Designing a minibinder against UPF0145 protein Clocl_2582

The target is the bacterial UPF0145 protein Clocl_2582, or possibly one domain of it. Its site combines a largely hydrophobic helical surface with two strands and the glycine-containing loop between them.

Target sequence: MIITTTPSIEGKKIMEYKGIVFGEVVSGVNFIKDFAAGLTNFFGGRSNSYEGELVEARENAIAEMKKRAERMGANAVVGVDIDYEVLGQGNMLMVIASGTAVVVQ

Starting binder, 75 residues in three helices: SREALRRFEESMERLMEILEELLRRVAEKKGGPLSDEERERVVDKFADLVAEATEEGEDDEEIERKALQIVDSIQ

Structure prediction before any mutation:
Amino acid sequence: MIITTTPSIEGKKIMEYKGIVFGEVVSGVNFIKDFAAGLTNFFGGRSNSYEGELVEARENAIAEMKKRAERMGANAVVGVDIDYEVLGQGNMLMVIASGTAVVVQ
Amino acid sequence: SREALRRFEESMERLMEILEELLRRVAEKKGGPLSDEERERVVDKFADLVAEATEEGEDDEEIERKALQIVDSIQ
Repeated sequence: MIITTTPSIEGKKIMEYKGIVFGEVVSGVNFIKDFAAGLTNFFGGRSNSYEGELVEARENAIAEMKKRAERMGANAVVGVDIDYEVLGQGNMLMVIASGTAVVVQ
Repeated sequence: SREALRRFEESMERLMEILEELLRRVAEKKGGPLSDEERERVVDKFADLVAEATEEGEDDEEIERKALQIVDSIQ
């Protein structure tokens, strides 16, 4: 399945609009444990733990969106956007992937 | 939003400052550096505290105050 931020896919035609799809991940406590592990690594591991959790959250949000698009019978998702919201007094992050599920040929 | 991510990052930095102070005080009370197992146990207690505080809507000051109670409970 093609996942893209663009409104269309060059060289392909949108044959059907299936609808809007979302994927969401909420993350919080895992960042603390991973970041704390980086604090004991004198050779500079703290940024690696934090960045890895952000990447994983984005990938999981996109993966959830993809599964929902597949269940709608789509073969692509266009106009994909990634957004963030803070929850829980700022110590929780929600990652939201959104897009338009389509059939392209 | 970019602002949401920045606010999250600032919150995490504040929580890590609290955790660093917690670890320092626990090591001071024990009279020496923490083993990896001792450190992990303190981190787990702190993570549980933050999870509970988040569910109850408590702010960083409440979390810091409760973290100091963890120091008192360690023996």

All structures and binding outcomes here are computed predictions, not measurements.

At the start, binder helix 1 runs from the target's strands to its helical surface, while helix 2 lies against target Val29, Ile32, Lys33 and Ala36. Each step is made on, and compared with, the best design so far.

1. Would L5I, F8Y and M16V help or hurt the interaction with the target? Prediction: Hurt, and the starting design stays. Binder Leu5 and Phe8 share a hydrophobic patch around target Leu93, while binder Met16 covers target Ile32, Phe35 and Leu39. The variant cannot be placed reliably. Burying a tyrosine hydroxyl may be costly, but no replacement is tested alone.

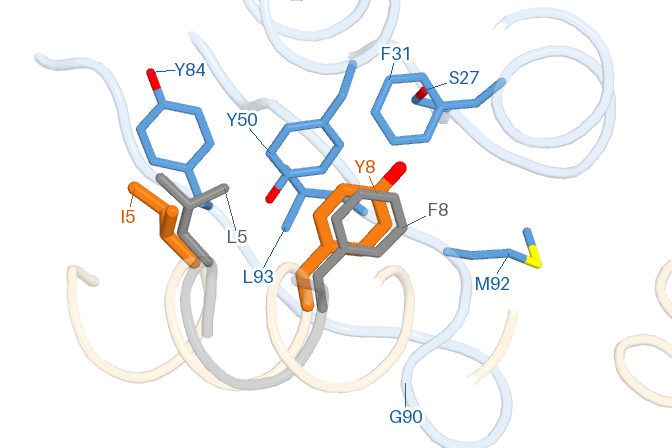
F8Y and L5I near target Phe31, Tyr84 and Leu93, with old side chains gray, new ones orange and target residues blue. Dashes in these pictures mark polar contacts in a single prediction; the text goes by what most predictions agree on, which may be fewer bonds.

2. Estimate whether combining L19N, A47G and D60H improves, impairs, or maintains binding. Prediction: Likely improves, and all three are carried forward. The binder shifts, and its His60 hydrogen-bonds to target Asn91, where aspartate had no lasting contact. Binder position 19 moves from target Ala36 to Leu39, and Gly47 only grazes target Lys33. The new bond may help offset losses such as binder Asp44's salt bridge, though the credit cannot be divided.

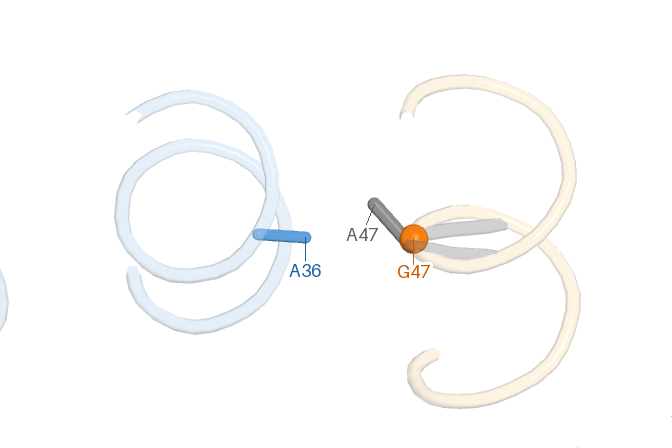
A47G beside target Ala36, with the earlier binder overlaid on the new pose.

3. How would G47A, V50A and D59S change the interaction with the target? Prediction: They likely wouldn't change it, and none is kept. Binder Ala47 regains packing against target Lys33, but Ala50 hardly reaches target Ile32, and binder Thr54 loses target Gly88. These small changes may cancel.

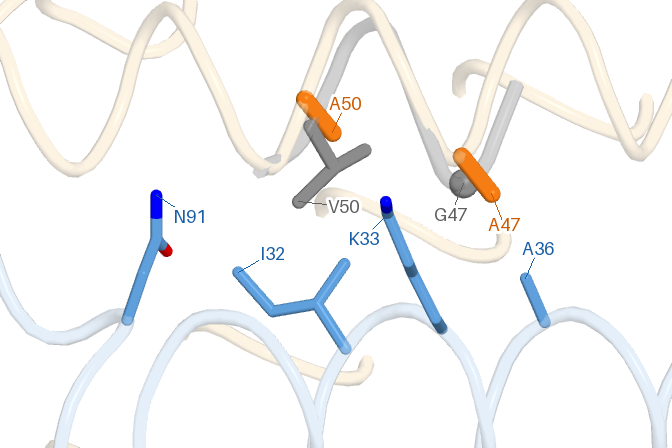
G47A and V50A with target Ile32, Lys33, Ala36 and Asn91.

4. Suppose R39K, G47A and H60L were present. Would this design become a poorer binder of the target? Prediction: Yes, a poorer one, so they are dropped. No dependable pose emerges. Leucine cannot make binder His60's hydrogen bond to target Asn91, a plausible cause, although binder Arg39's contact with target Thr40 is also at stake.

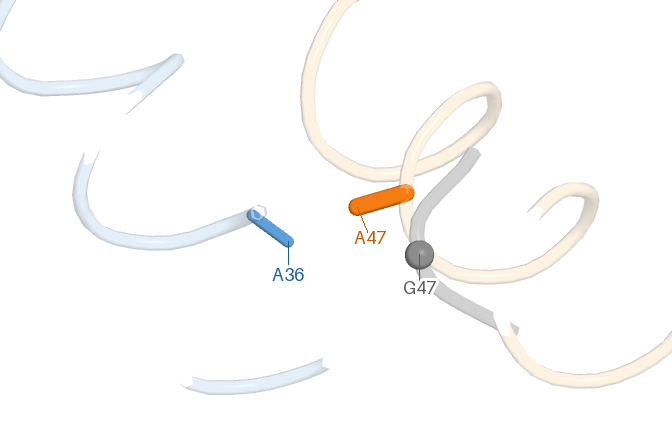
G47A beside target Ala36.

5. Should I expect L15F, E58N and H60S to leave binding intact, or change it? Prediction: Change it, for the worse, and none is kept. Binder Leu15 and Glu58 only brush the target's loop, whereas binder His60 bonds to it. The new arrangement is uncertain; serine may be too short for that bond, or phenylalanine too bulky.

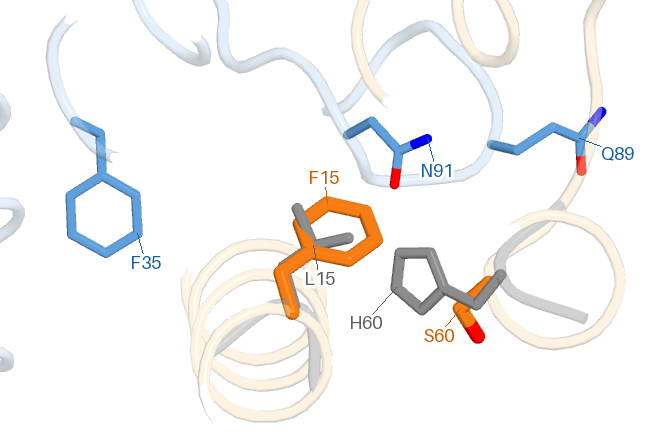
L15F and H60S with target Phe35, Gln89 and Asn91.

6. True or false: compared with the best design so far, R7Q and N19L change binding very little. Prediction: True, and neither is adopted. Binder position 7 loosens its contact with target Val86, and position 19 loses target Leu39. Neither contact appears essential here.

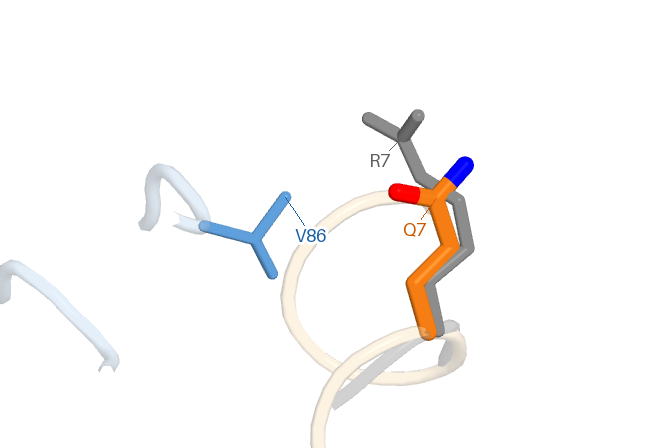
R7Q beside target Val86.

7. Would M16A, N19Q and V50A help or hurt the interaction? Prediction: Help, and all three are carried forward. Binder Gln19, a methylene longer than asparagine, hydrogen-bonds to the backbone of target Ala36. The alanines give up packing, but binder Met12 gains target Phe31 and binder Ala51 gains target Lys33. Smaller side chains may let their neighbours settle against the target.

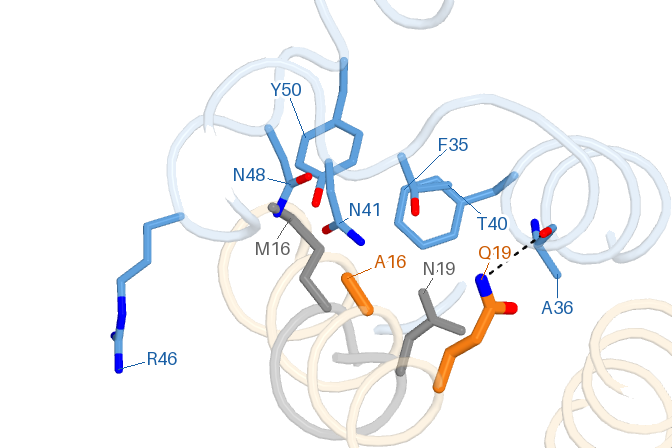
M16A and N19Q near target Phe35, Ala36, Thr40 and Arg46.

8. Estimate whether V42A with V43G improves, impairs, or maintains binding. Prediction: Likely improves, and both are kept. Binder position 42 has no persistent target contact either way, and position 43 goes from resting on target Ala36 to skimming Ala36 and Thr40. The contacts do not explain the gain; extra room for the target's helix is one possibility.

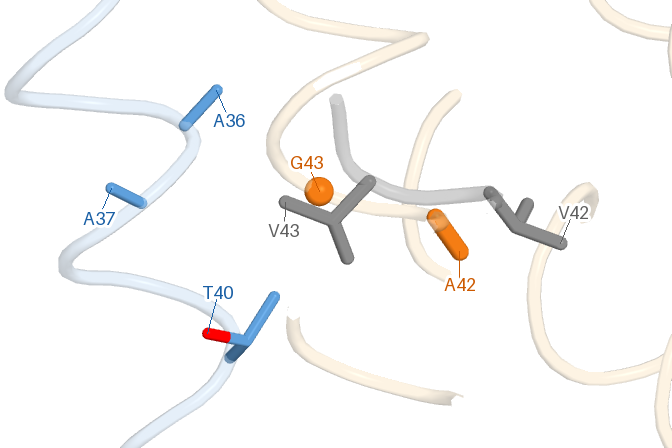
V43G and V42A with target Ala36, Ala37 and Thr40.

9. How would R7E and L15I change the interaction? Prediction: They would strengthen it, and both are carried forward. Binder Leu15 lies against target Asn91, whereas isoleucine meets target Ile32, Phe35 and Ala36, a seemingly better match for a hydrocarbon side chain. Binder position 7 keeps target Val86. Binder Ser11 gains a hydrogen bond to the backbone of target Gln89, and binder Met12 and Phe46 gain packing as Ala16 and Gln19 lose some. The charge reversal may also contribute.

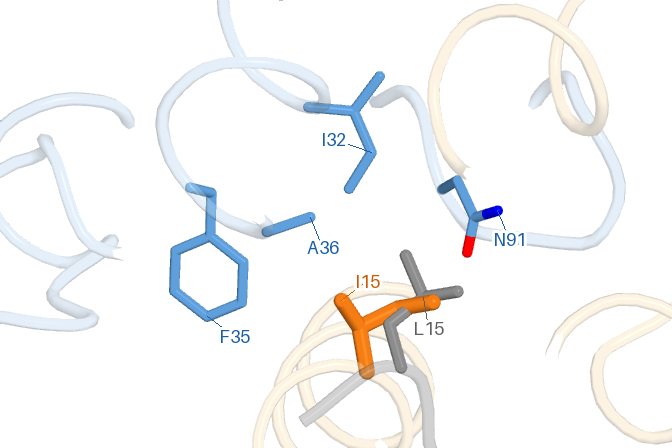
L15I with target Ile32, Phe35, Ala36 and Asn91.

10. Suppose S1M, I15M and I63W were present. Would this design become a poorer binder? Prediction: Yes, a far poorer one, and they are discarded. Binder Ser1 bonds through its backbone to target Asp83 and Tyr84, Ile15 fits against the target's helix, and Ile63 just reaches target Asn91. Longer or bulkier side chains may crowd these places, but no trustworthy pose shows it.

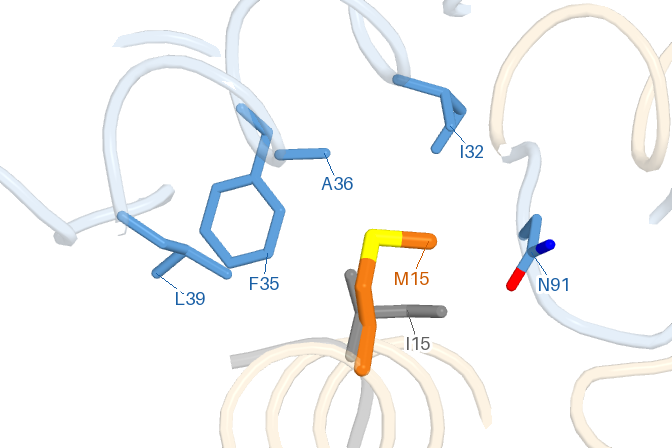
I15M near target Ile32, Phe35, Ala36 and Leu39.

11. Should I expect Q19N, G43A and D59S to leave binding intact, or change it? Prediction: Change it, much for the worse, so none is kept. Binder Asn19 and Ala43 pack against target Leu39 and Thr40, replacing faint contacts. However, binder Phe8 loses target Tyr50, Ile15 loses target Ile32, and Ser11 loses its bond to target Gln89. Packing at the edge seems to come at the centre's expense.

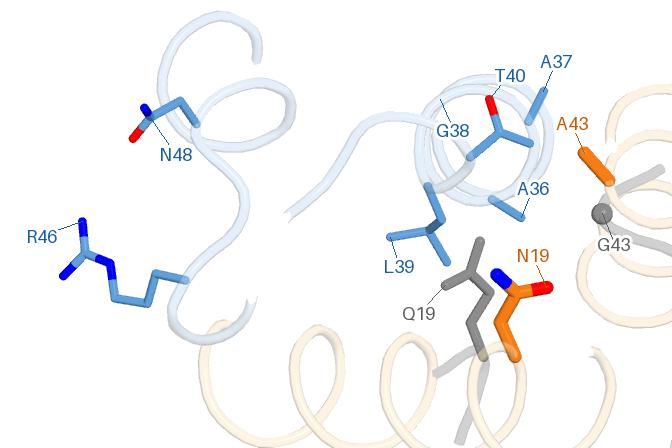
Q19N and G43A near target Ala36, Leu39, Thr40 and Arg46.

12. True or false: compared with the best design so far, E7R and T54S change binding very little. Prediction: False; binding deteriorates sharply, and both are dropped. Binder Thr54 nestles among target Ile32, Gly88, Asn91 and Met92, hydrogen-bonding to Asn91. The variant's placement is unresolved. Earlier designs accommodate Arg7, so suspicion falls on threonine's lost methyl group, without clearing the arginine.

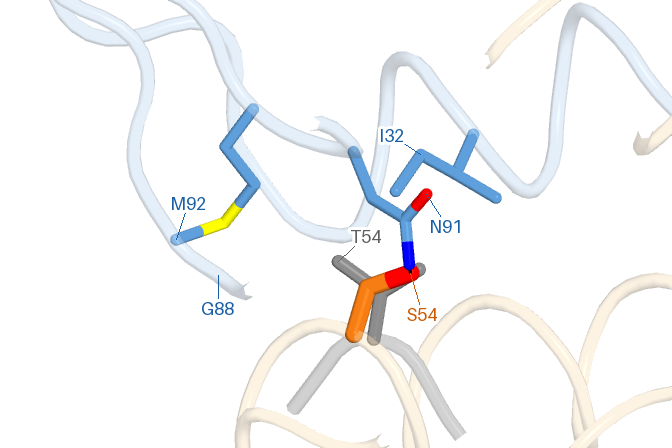
T54S with target Ile32, Gly88, Asn91 and Met92.

13. Would S11T, F46V and D59S help or hurt the interaction? Prediction: Hurt, badly, and none is kept. Binder Ser11 bonds to the backbone of target Gln89 and Gly90, where an added methyl may not fit. Valine may also fall short of target Ala36, which binder Phe46 reaches. Without a reliable pose, both remain guesses.

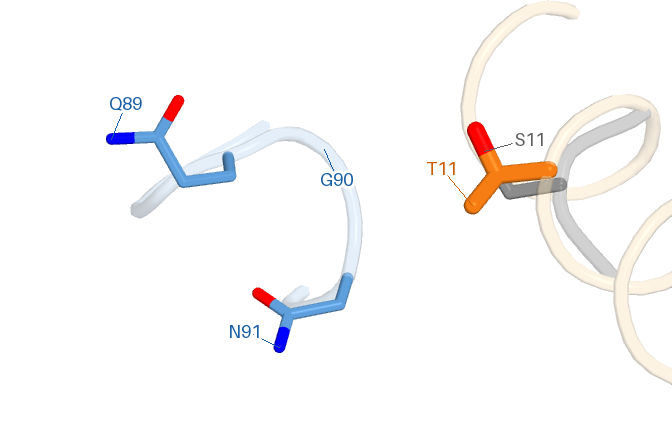
S11T with target Gln89, Gly90 and Asn91.

14. Estimate whether combining R39W, E58T and H60Y improves, impairs, or maintains binding. Prediction: Likely impairs, severely, and they are discarded. Binder Arg39 and Glu58 have only glancing contacts, while His60 bonds to target Asn91. No convincing complex forms. As in steps 4 and 5, replacing the histidine accompanies a decline, though always alongside other changes.

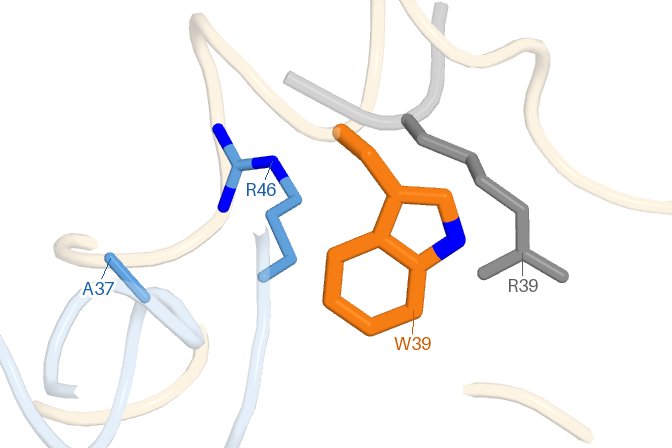
R39W near target Ala37 and Arg46, with the variant overlaid on the earlier pose.

15. How would S1N, I15V and A16P change the interaction? Prediction: They would weaken it greatly, and none is kept. Binder Ile15 and Ala16 both lean on target Phe35. Valine has less reach, and proline may distort helix 1, but the variant's contacts are too uncertain to tell.

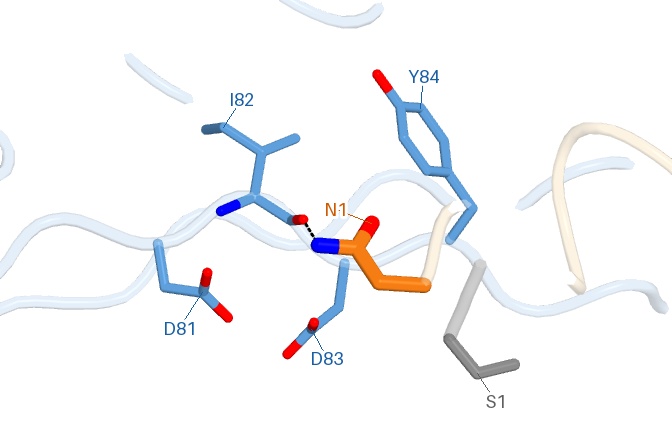
S1N with target Asp81, Ile82, Asp83 and Tyr84.

16. Suppose I15M and F46I were present. Would this design become a poorer binder? Prediction: Yes, a much poorer one, so both are dropped. Binder Ile15 and Phe46 converge on target Ala36, and the variant finds no secure placement. Both replacements are hydrophobic, suggesting that shape matters here too.

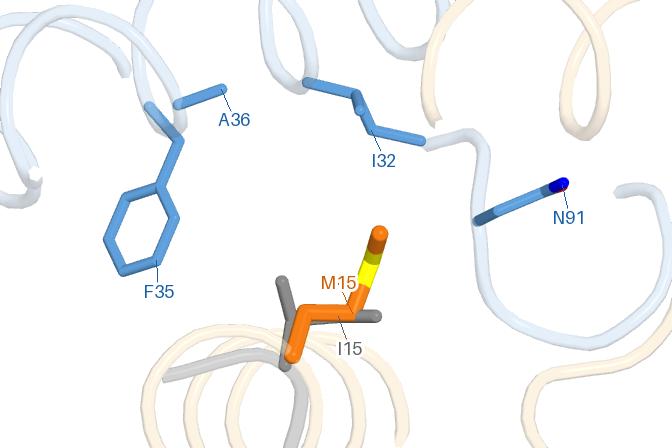
I15M with target Ile32, Phe35, Ala36 and Asn91.

17. Should I expect S1Y and E58S to leave binding intact, or change it? Prediction: Change it, greatly for the worse, and neither is kept. The new pose is unreliable, and the old contacts explain little: binder Ser1 bonds through its backbone, and Glu58 scarcely meets target Gln89. A large ring might obstruct the backbone pairing.

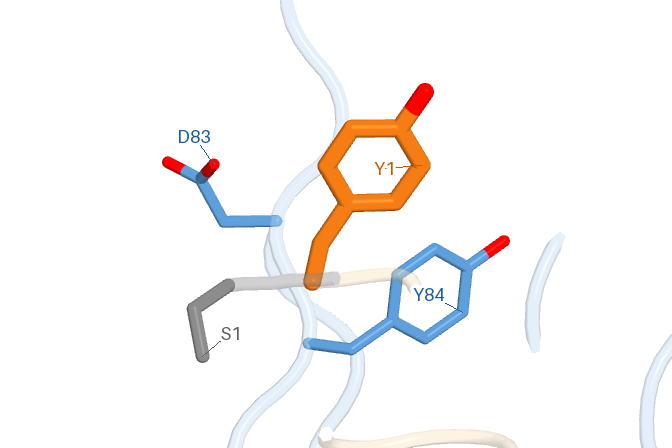
S1Y with target Asp83 and Tyr84.

18. True or false: compared with the best design so far, E7D, S11Q and E55L change binding very little. Prediction: False; binding deteriorates steeply, and they are discarded. Binder Glu7 and Glu55 rest on target Val86 and Val29, respectively, while binder Ser11 sits close against the target's loop. Glutamine may be too long there, although the variant cannot be positioned with confidence.

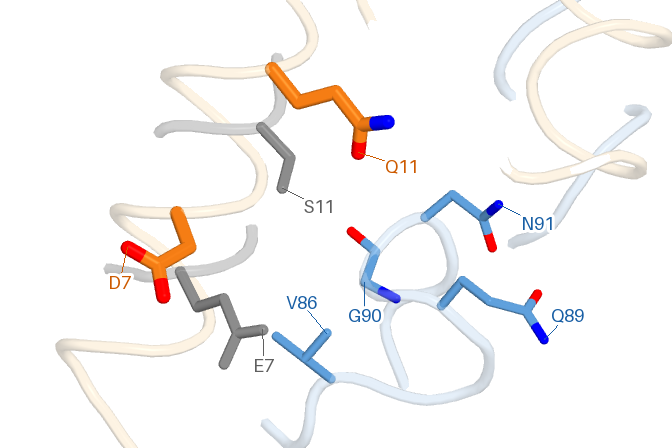
S11Q and E7D with target Val86, Gln89, Gly90 and Asn91.

The best design overall comes from step 9 and carries R7E, L15I, M16A, L19Q, V42A, V43G, A47G, V50A and D60H. It is predicted to bind far better than the start, with a confidently modelled interface.

Final sequence: SREALREFEESMERIAEIQEELLRRVAEKKGGPLSDEERERAGDKFGDLAAEATEEGEDHEEIERKALQIVDSIQ

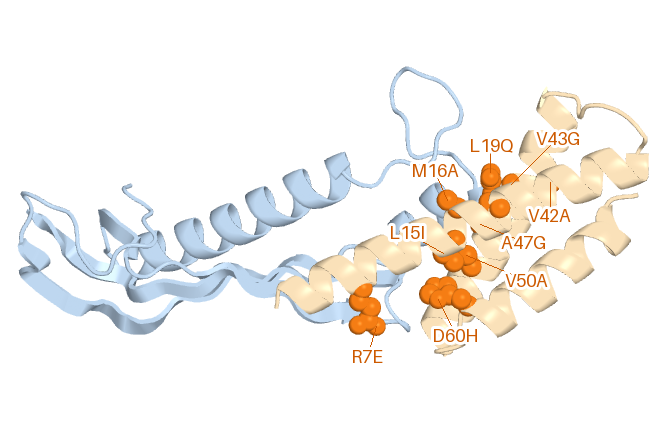
The final complex, with the target pale blue, the binder pale orange and side chains that differ from the start as orange spheres.

The predictions favor a hydrophobic face on binder helix 1: Leu5 and Phe8 against target Leu54 and the strands, and binder Met12 and Ile15 against target Ile32 and Phe35. Binder Phe46 adds aromatic packing at target Ala36. Polar residues hold the target's loop, with small Ser11 bonding to its backbone, and binder Thr54 and His60 bonding to target Asn91. Binder Ser1 pairs with the target's strand, while binder Asp44 and Asp48 form salt bridges with target Arg46 and Lys33, respectively.

The favored design also has glutamate at binder position 7, glutamine at 19, and alanine or glycine at 16, 42, 43, 47 and 50. The predictions discourage enlarging binder Ser1 or Ser11, reshaping Ile15 or Phe46, trimming Thr54, replacing His60, or putting proline in helix 1. Because every step combines replacements, each of these preferences is an inference.